Researcher: How does an antibody grip a surface where acidic and basic side chains sit side by side, next to loops that mix greasy and polar groups? The target is a bacterial Immunity protein 52 domain-containing protein.

Target sequence: MGPWSAVAKLLSEAVKIWRPLVATVDTQKYVRVFPDRPAVGWMIYLPTILTEHHVPEAHALIGVADEGNQQMGTIVVSVTDGAFSGTDPEHVRSANAIEVRLVDQDLLPRYIDL

Starting antibody Fv: VH: EVQLVESGGGLVQPGGSLRLSCAASEFTIGDSAMSWVRQAPGKGLEWVSVIRRLSRTLYADSVKGRFTISRDNSKNTLYLQMNSLRAEDTGVYYCARQRALRLDYWGQGTLVTVSS VL: DIQMTQSPSSLSASVGDRVTITCQASQDIGGSVNWYQQKPGKAPKLLIFDASNLQTGVPSRFSASGSGTDFTFTISSLQPEDIATYYCHQRYSYSDTFGQGTRLEIK

Modelled complex:
């Protein structure tokens, strides 16, 4: 268990309460790929079940289930070696690779669609 | 409402070629993944191919190397080029929009018959 | 490839009956299953996504559950308009696979 897993657990609890269309955990600004959509950052929740086949670039995928054990969606984690740093080029590369993958699959909503 | 209209089906001899079209309305075809799914007479559904938003493609093993999925964003149209057709390619071909890994809108299909 | 084995292949039931259809995946796919309805002569329609979530506009008599390899689809009280063929569909990978279908008829 590491610090990323504690943050993912907190995000999971928040998602169960608010049932958002998207939620992110960002720690610093960085240059993202698609400016019309939420950045992936450290972690992003999407309301669909995602696997390593859908997002092979993810460092972790955490399923979220409600009180009735119904699957709600997935938390996608960009890095697991520490807190996300917008100045770390490996962290930014990971977040942006995930962003491109999600857009390719029509999984990352535009701000205008939220 | 979203509409998908397939065309280009018909009768073709084995070894022949055919190009299917799928005209989209009420959404921009380049903003979604798009799939072809076929159904042989009296049989179940068989996925054929997908083109994703960034133009990455994937094919069922049964059609790989013979079929090419593509789209023309300026015409808002999806295509399936079918070459080296076989009798087992006979069926109704549906185009479908894929969003969040769901085939949420389907056309009514176009019939392809491969027969001597 | 992931194979989806659907049971039964056909089913006859009376209006008001509870109908259950099962689907088994050849490997663990989590909840990566969608369910489609196809009425005779029509295109398929999405009913349920991600194993258990009802698509907008689908009546609440439709439900589904499952995770891993075993999935079920249920109509709690069969209506005459539910006559159709029902397909499970794995979407765990991009090589999408449908079950063989279950043809549902009224007795």
């Amino acid at each position: 268990m590491g610090p990323w897993s504690a943050v993912a657990k907190l995000l999971s609890e928040a998602v169960k309460i608010w049932r958002p269309l998207v939620a992110t955990v960002d720690t610093q600004k960085y240059v993202r790929v698609f400016p019309d959509r939420p950045a992936v950052g450290w972690m992003i929740y999407l309301p669909t079940i995602l696997t390593e086949h859908h997002v092979p670039e993810a460092h972790a995928l955490i399923g979220v289930a409600d009180e009735g054990n119904q699957q709600m969606g997935t938390i996608v984690v960009s890095v697991t070696d520490g807190a996300f740093s917008g100045t770390d080029p490996e962290h930014v590369r990971s977040a942006n690779a995930i962003e491109v993958r999600l857009v390719d699959q029509d999984l990352l909503p535009r701000y205008i669609d939220l | 409402e979203v509409q998908l209209v397939e065309s280009g089906g018909g009768l073709v001899q084995p070894g022949g070629s055919l190009r299917l079209s799928c005209a989209a309305s009420e959404f921009t075809i380049g903003d979604s993944a798009m799939s072809w799914v076929r159904q042989a007479p009296g049989k179940g559904l068989e996925w054929v191919s997908v083109i994703r938003r960034l133009s990455r493609t994937l094919y069922a093993d049964s059609v790989k190397g013979r079929f090419t999925i593509s789209r023309d964003n300026s015409k808002n149209t999806l295509y399936l080029q079918m070459n080296s057709l076989r009798a087992e390619d006979t069926g109704v071909y549906y185009c479908a929009r894929q969003r969040a890994l769901r085939l949420d809108y389907w056309g009514q299909g176009t019939l392809v018959t491969v027969s001597s | 490839d992931i194979q989806m084995t659907q049971s039964p292949s056909s089913l006859s039931a009376s209006v008001g009956d509870r109908v259950t259809i099962t689907c088994q995946a050849s490997q663990d796919i989590g909840g990566s299953v969608n369910w489609y309805q196809q009425k005779p002569g029509k295109a398929p329609k999405l009913l349920i996504f991600d194993a258990s979530n009802l698509q907008t506009g689908v009546p609440s008599r439709f439900s589904a559950s499952g995770s891993g390899t075993d999935f079920t689809f249920t109509i709690s009280s069969l209506q005459p308009e539910d006559i159709a063929t029902y397909y499970c569909h794995q979407r765990y990978s991009y090589s999408d696979t449908f079950g063989q279908g279950t043809r549902l008829e009224i007795k």

Modeller: Every structure here, and every gain, loss or tie, is a computed estimate with no measurement behind it. Numbering runs sequentially along each chain. Initially the heavy chain mainly faces the target's Val103 to Leu107, and the light chain its loop from Ile49 to His54.

Researcher: Take heavy-chain S32Y and A33S with light-chain N53R. The serine grazes the target's Asp106, the alanine has no steady partner, and the asparagine brushes the target's Gln71.

Modeller: The score is about level, so the starting design remains the incumbent. Light-chain Arg53 hydrogen-bonds to the target backbone at Pro47 and Met72, but heavy-chain Arg99 loses its salt bridge to the target's Asp106. Gains and losses may cancel.

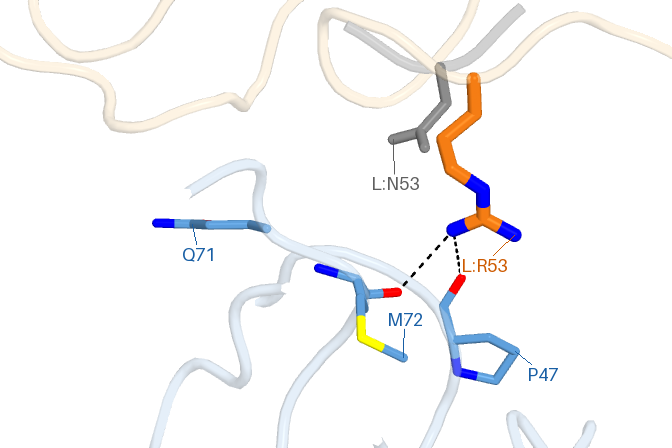
Light-chain N53R near the target's Pro47, Gln71 and Met72, with the old side chain gray, the new one orange and target residues blue. These views use one predicted model apiece and draw its polar contacts as dashes; a bond that most other predictions lack is treated as absent in the text.

Researcher: What about heavy-chain A100T? The alanine lightly touches the target's Thr48, Asp106 and Leu107.

Modeller: This mutant is a poorer predicted binder. Threonine rests against the target's Leu107, but contacts elsewhere vanish, including the salt bridge from heavy-chain Asp31 to the target's Arg110. The branched side chain may nudge its neighbours out of place.

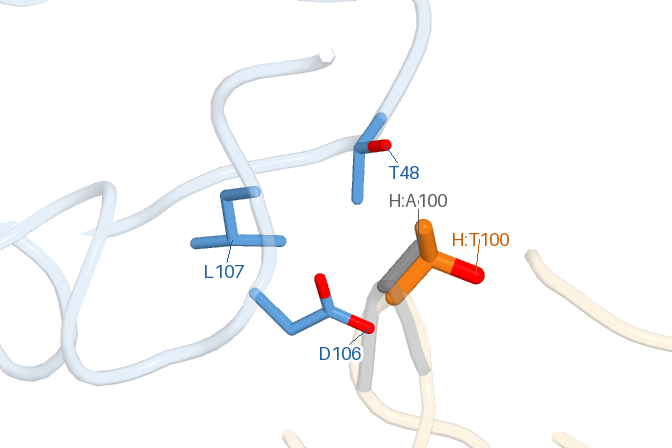
Heavy-chain A100T beside the target's Thr48, Asp106 and Leu107.

Researcher: Consider heavy-chain R52N and R53Q with light-chain D50N. Heavy-chain Arg52 forms a salt bridge with the target's Asp104, heavy-chain Arg53 bonds to that residue backbone to backbone, and light-chain Asp50 hydrogen-bonds to the target's Ile49 backbone.

Modeller: The modelled interface deteriorates sharply, leaving no reliable placement for the antibody. Neutralising residues on both chains may loosen both footholds, though no single mutation can be blamed.

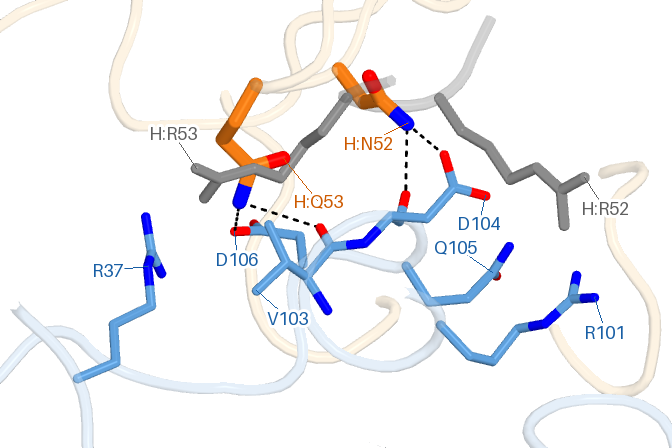
Heavy-chain R53Q and R52N, with the target's Arg37, Arg101 and Val103 to Asp106.

Researcher: And light-chain G31D? The glycine just reaches the target's Ile49 and Gln71.

Modeller: It is predicted to diminish binding greatly, and the pose becomes uncertain. Perhaps a charged side chain fits badly beside the hydrophobic isoleucine, or the binder's loop needs glycine's flexibility.

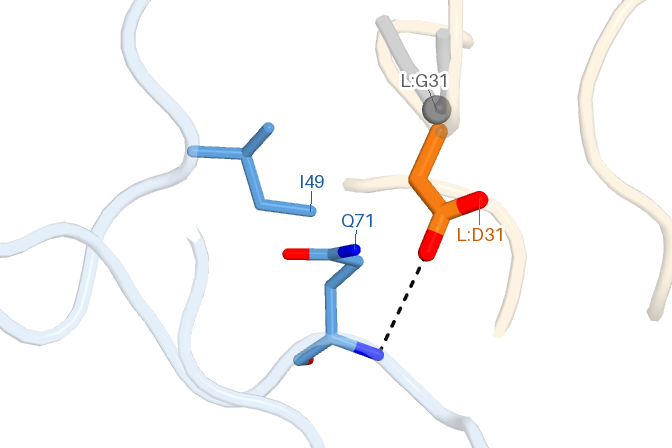
Light-chain G31D with the target's Ile49 and Gln71.

Researcher: Suppose heavy-chain A33S joins light-chain Q55H and S93N. Of the old residues, only the serine has a steady contact, against the target's His53.

Modeller: That mutant is a better predicted binder and becomes the incumbent. Light-chain Asn93 keeps the histidine contact, heavy-chain Ser33 skims the target's Asp104 and Gln105, and light-chain His55 has no regular partner. These faint differences neither explain the gain nor single out a mutation.

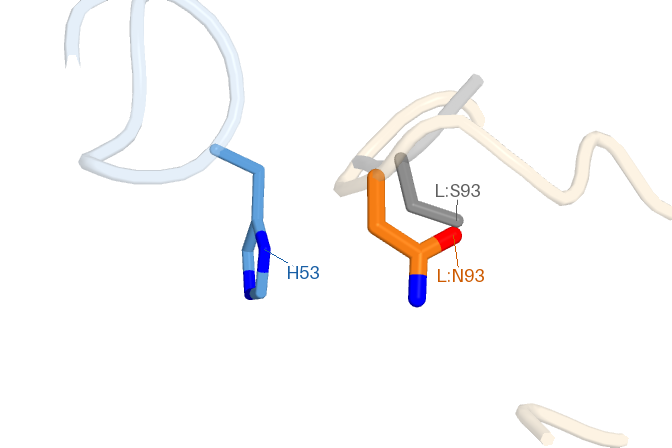
Light-chain S93N beside the target's His53.

Researcher: How does heavy-chain R52L fare? The arginine lies against the target's Asp104 and Gln105, pairing with the aspartate's charge while sitting near the target's Arg101.

Modeller: The modelled interface improves, and the mutation is carried forward. Leucine still leans on Asp104. Heavy-chain Ser33 gains a hydrogen bond to that residue's backbone and heavy-chain Leu54 meets the target's Val103, although light-chain Tyr94 lets go of the target's His53. Relief from repulsion by Arg101, with closer packing, plausibly outweighs the lost salt bridge.

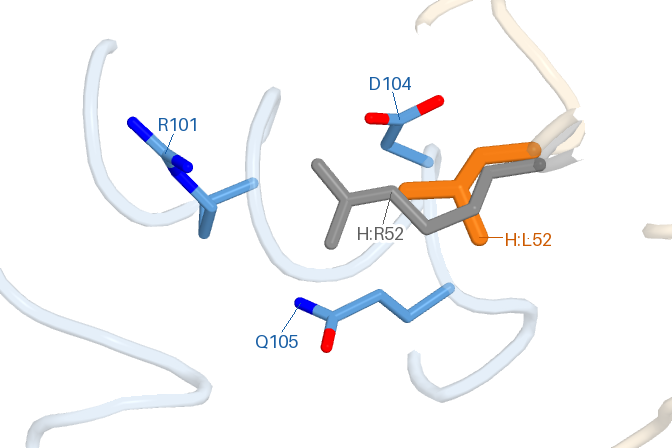
Heavy-chain R52L among the target's Arg101, Asp104 and Gln105.

Researcher: What of heavy-chain Q98I, where the glutamine only grazes the target's Asp106?

Modeller: It is inferior by the score. Isoleucine makes the same marginal contact, so the interface offers no clear explanation.

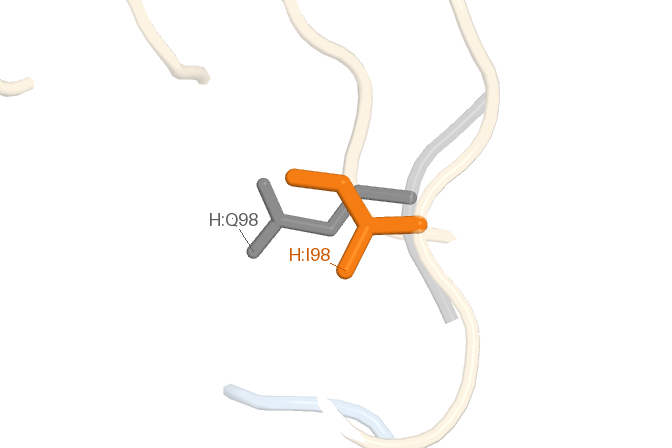
Heavy-chain Q98I, with no target residue close enough to draw.

Researcher: Take light-chain G31N, S32D and D50Y together. All the original residues border the target's Ile49, with the aspartate hydrogen-bonding to its backbone and the serine also brushing the target's Thr51.

Modeller: This is a much poorer predicted binder, with no trustworthy pose. Every replacement is larger, so crowding around the isoleucine is a reasonable guess, but the effects cannot be separated.

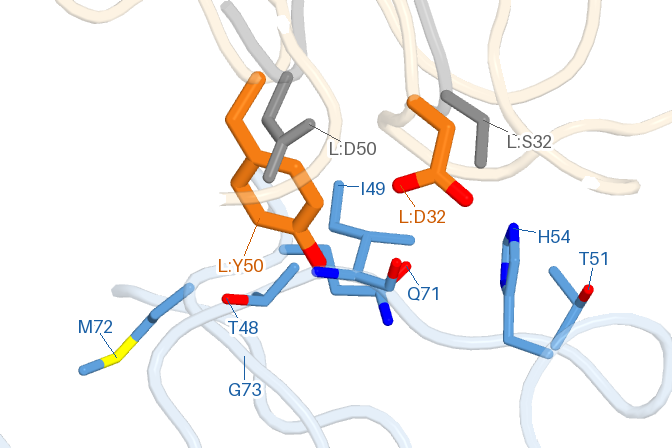
Light-chain D50Y and S32D laid onto the earlier design's pose, with target residues including Ile49, Thr51, His54 and Gln71.

Researcher: And heavy-chain R53L? This arginine is close to the target's Arg37, makes a backbone bond with its Asp104, and now forms a salt bridge with its Asp106.

Modeller: Predicted binding falls steeply. The antibody adopts a different pose, with leucine against the target's His54 and Gln105. The arginine's length and charge probably help hold the heavy chain in register over the aspartates, despite the like charge nearby.

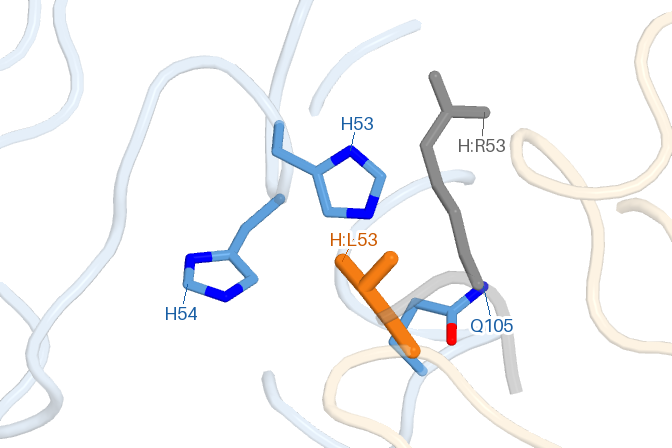
Heavy-chain R53L with the target's His53, His54 and Gln105, the old binder laid onto the new pose.

Researcher: What does light-chain N53R do alone? In the incumbent, the asparagine has no consistent target contact.

Modeller: It is predicted to boost binding, giving a new incumbent. The arginine only brushes the target's Met72, without the backbone bonds seen in the earlier combination. Attraction to this generally acidic target could contribute, but so slight a contact leaves the reason open.

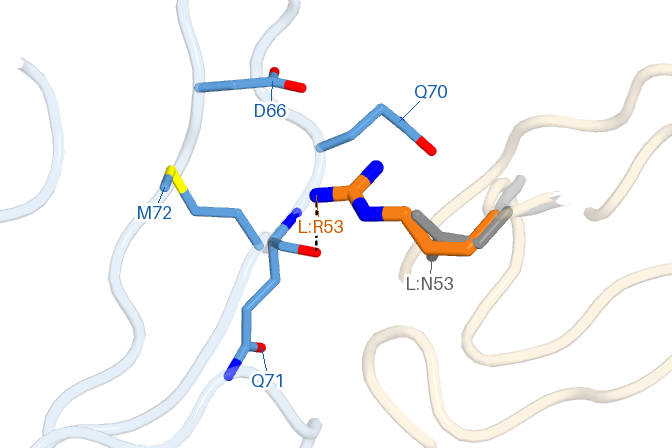
Light-chain N53R with the target's Asp66, Gln70, Gln71 and Met72.

Researcher: Consider heavy-chain L54H and A100H with light-chain Y92T. The leucine covers the target's Val103 and Asp104, and the alanine skims its Thr48 and Gln105 to Leu107. The tyrosine lies on the target's Thr51 and His53, its backbone bonding to Thr51 and His54.

Modeller: The mutant is far inferior by the score. The pose shifts, and heavy-chain His100 hydrogen-bonds to the target's Asp106 backbone. However, heavy-chain His54 scarcely reaches the target's Asp104, heavy-chain Arg53 loses its backbone bond there, and light-chain Thr92 lacks the tyrosine's backbone bonds. The new contacts seem a poor trade for those anchors.

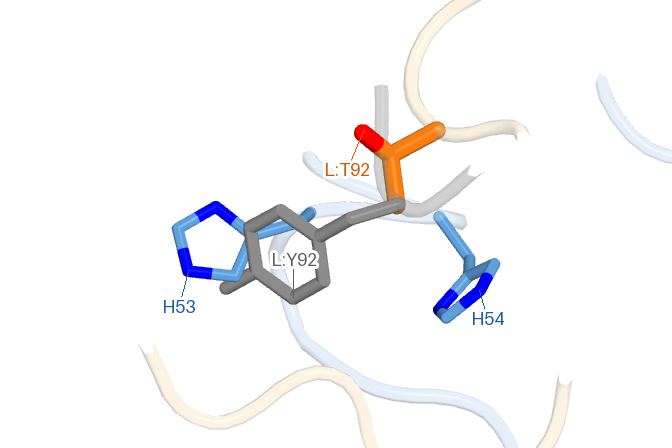
Light-chain Y92T with the target's His53 and His54, the old binder laid onto the new pose.

Researcher: How about heavy-chain S55H? The serine makes glancing contact with the target's Asp104.

Modeller: Predicted binding is essentially unchanged, and the incumbent stays. Histidine makes the same glancing contact, suggesting that this position has room to spare.

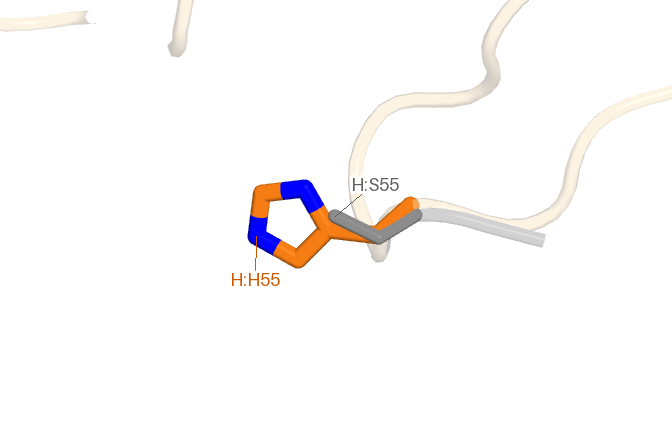
Heavy-chain S55H, with no target residue near enough to appear.

Researcher: Suppose heavy-chain L52R comes with light-chain S32A and S95P. The leucine rests on the target's Asp104, light-chain Ser32 grazes its Ile49 and Thr51, and light-chain Ser95 has no steady partner.

Modeller: The modelled interface deteriorates. Arginine regains both its salt bridge to Asp104 and its proximity to the target's Arg101. Heavy-chain Leu54 leaves the target's Val103, and light-chain Tyr92 loses its backbone bond to Thr51. That fits the earlier preference for leucine, though the light-chain mutations may share responsibility.

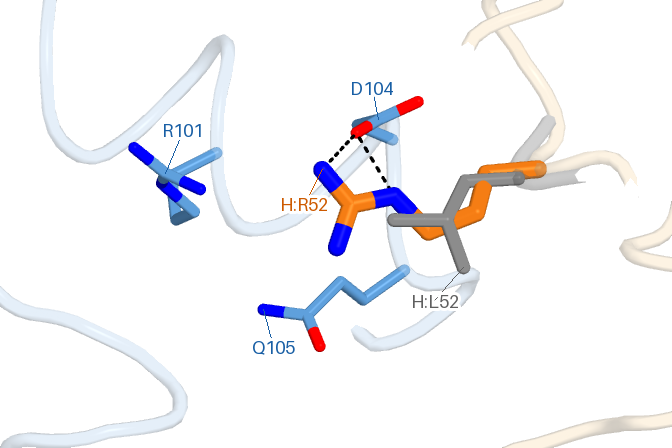
Heavy-chain L52R with the target's Arg101, Asp104 and Gln105.

Researcher: What about heavy-chain L54I? The leucine lies across the target's Val103 and Asp104, bonding to the latter through its own backbone.

Modeller: It is a poorer predicted binder. Isoleucine keeps those contacts, while the distant backbone bond from light-chain Gly66 to the target's Gln70 disappears. Branching nearer the backbone might subtly alter the fit, but the local contacts do not show why.

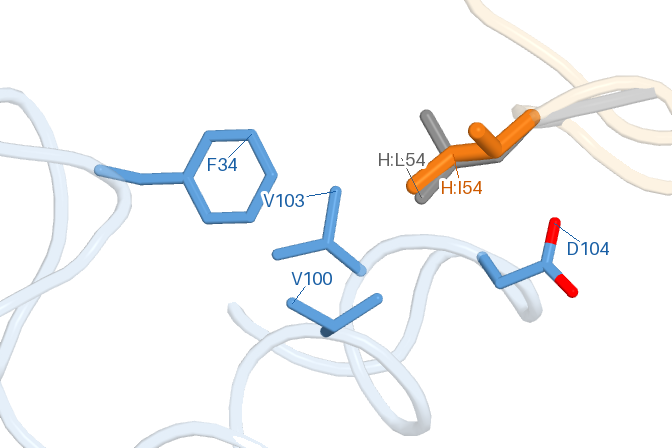
Heavy-chain L54I with the target's Phe34, Val100, Val103 and Asp104.

Researcher: Take heavy-chain D31E, L52I and R53Y. The aspartate brushes the target's Asp106, while the leucine and arginine both press on its Asp104, the arginine also bonding backbone to backbone.

Modeller: The combination is predicted to diminish binding severely. Heavy-chain Glu31 forms a salt bridge with the target's Arg110, and heavy-chain Tyr53 keeps the backbone bond while hydrogen-bonding to the target's Arg37. Yet heavy-chain Arg99 comes away from Asp106. Losing positive charge near the aspartates may matter, as with R53L, although this mutant does not isolate it.

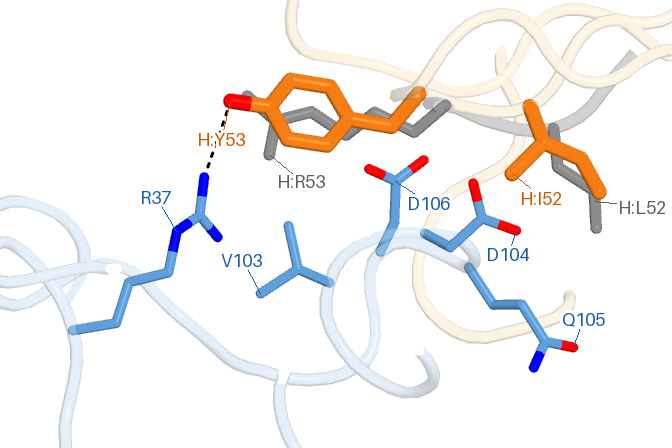
Heavy-chain R53Y and L52I with the target's Arg37 and Val103 to Asp106.

Researcher: And light-chain G31D on the present incumbent, where the glycine just touches the target's Ile49?

Modeller: It is markedly inferior by the score. This time the aspartate settles against the target's Ile49 and Gln71, and light-chain Gly66 loses its bond to the target's Gln70. Again, added bulk and charge appear ill suited to this spot.

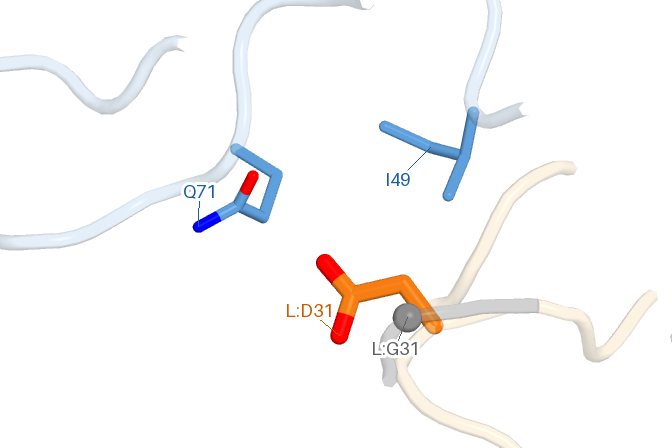
Light-chain G31D against the target's Ile49 and Gln71.

Researcher: Which design comes out best overall?

Modeller: The one carrying heavy-chain A33S and R52L with light-chain N53R, Q55H and S93N. It is a far better predicted binder than the start, with a confidently modelled interface.

Final sequence: VH: EVQLVESGGGLVQPGGSLRLSCAASEFTIGDSSMSWVRQAPGKGLEWVSVILRLSRTLYADSVKGRFTISRDNSKNTLYLQMNSLRAEDTGVYYCARQRALRLDYWGQGTLVTVSS VL: DIQMTQSPSSLSASVGDRVTITCQASQDIGGSVNWYQQKPGKAPKLLIFDASRLHTGVPSRFSASGSGTDFTFTISSLQPEDIATYYCHQRYNYSDTFGQGTRLEIK

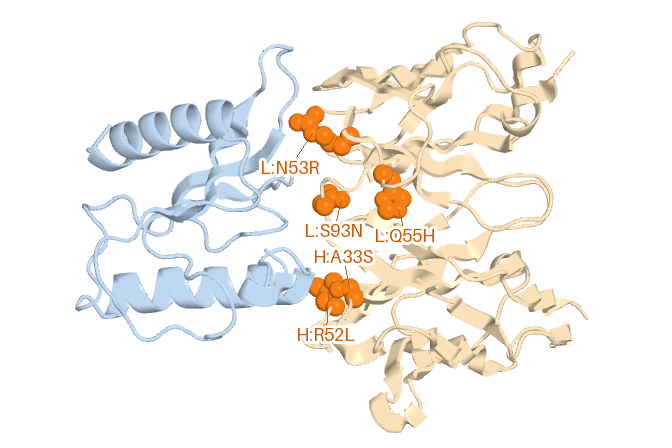
The whole final complex, with the target pale blue, the binder pale orange and side chains that differ from the start as orange spheres.

Researcher: So what does this target want from a binder?

Modeller: The predictions favor a grip on both the target's Val103 to Asp106 stretch and its Ile49 to His54 loop, secured largely by hydrogen bonds involving backbone. On the heavy chain, they favor leucines at 52 and 54 for packing around the target's Asp104, with arginine between them. Heavy-chain Arg56 supplies a salt bridge to that aspartate, while Arg99 and Leu101 on the same chain meet the target's Asp106 and His54 respectively.

On the light chain, Asp50, Arg91 and Tyr92 hold the target loop in the model, supported by Asn93 and Tyr94, though none is tested alone. Glycine is preferred at light-chain 31 and arginine at light-chain 53.

The predictions disfavor aspartate at light-chain 31, replacing heavy-chain Arg53, enlarging heavy-chain Ala100, and isoleucine at heavy-chain 54 or 98. They also caution against judging a salt bridge in isolation, since arginine at heavy-chain 52 reaches the target's Asp104 only while sitting near the like charge of its Arg101.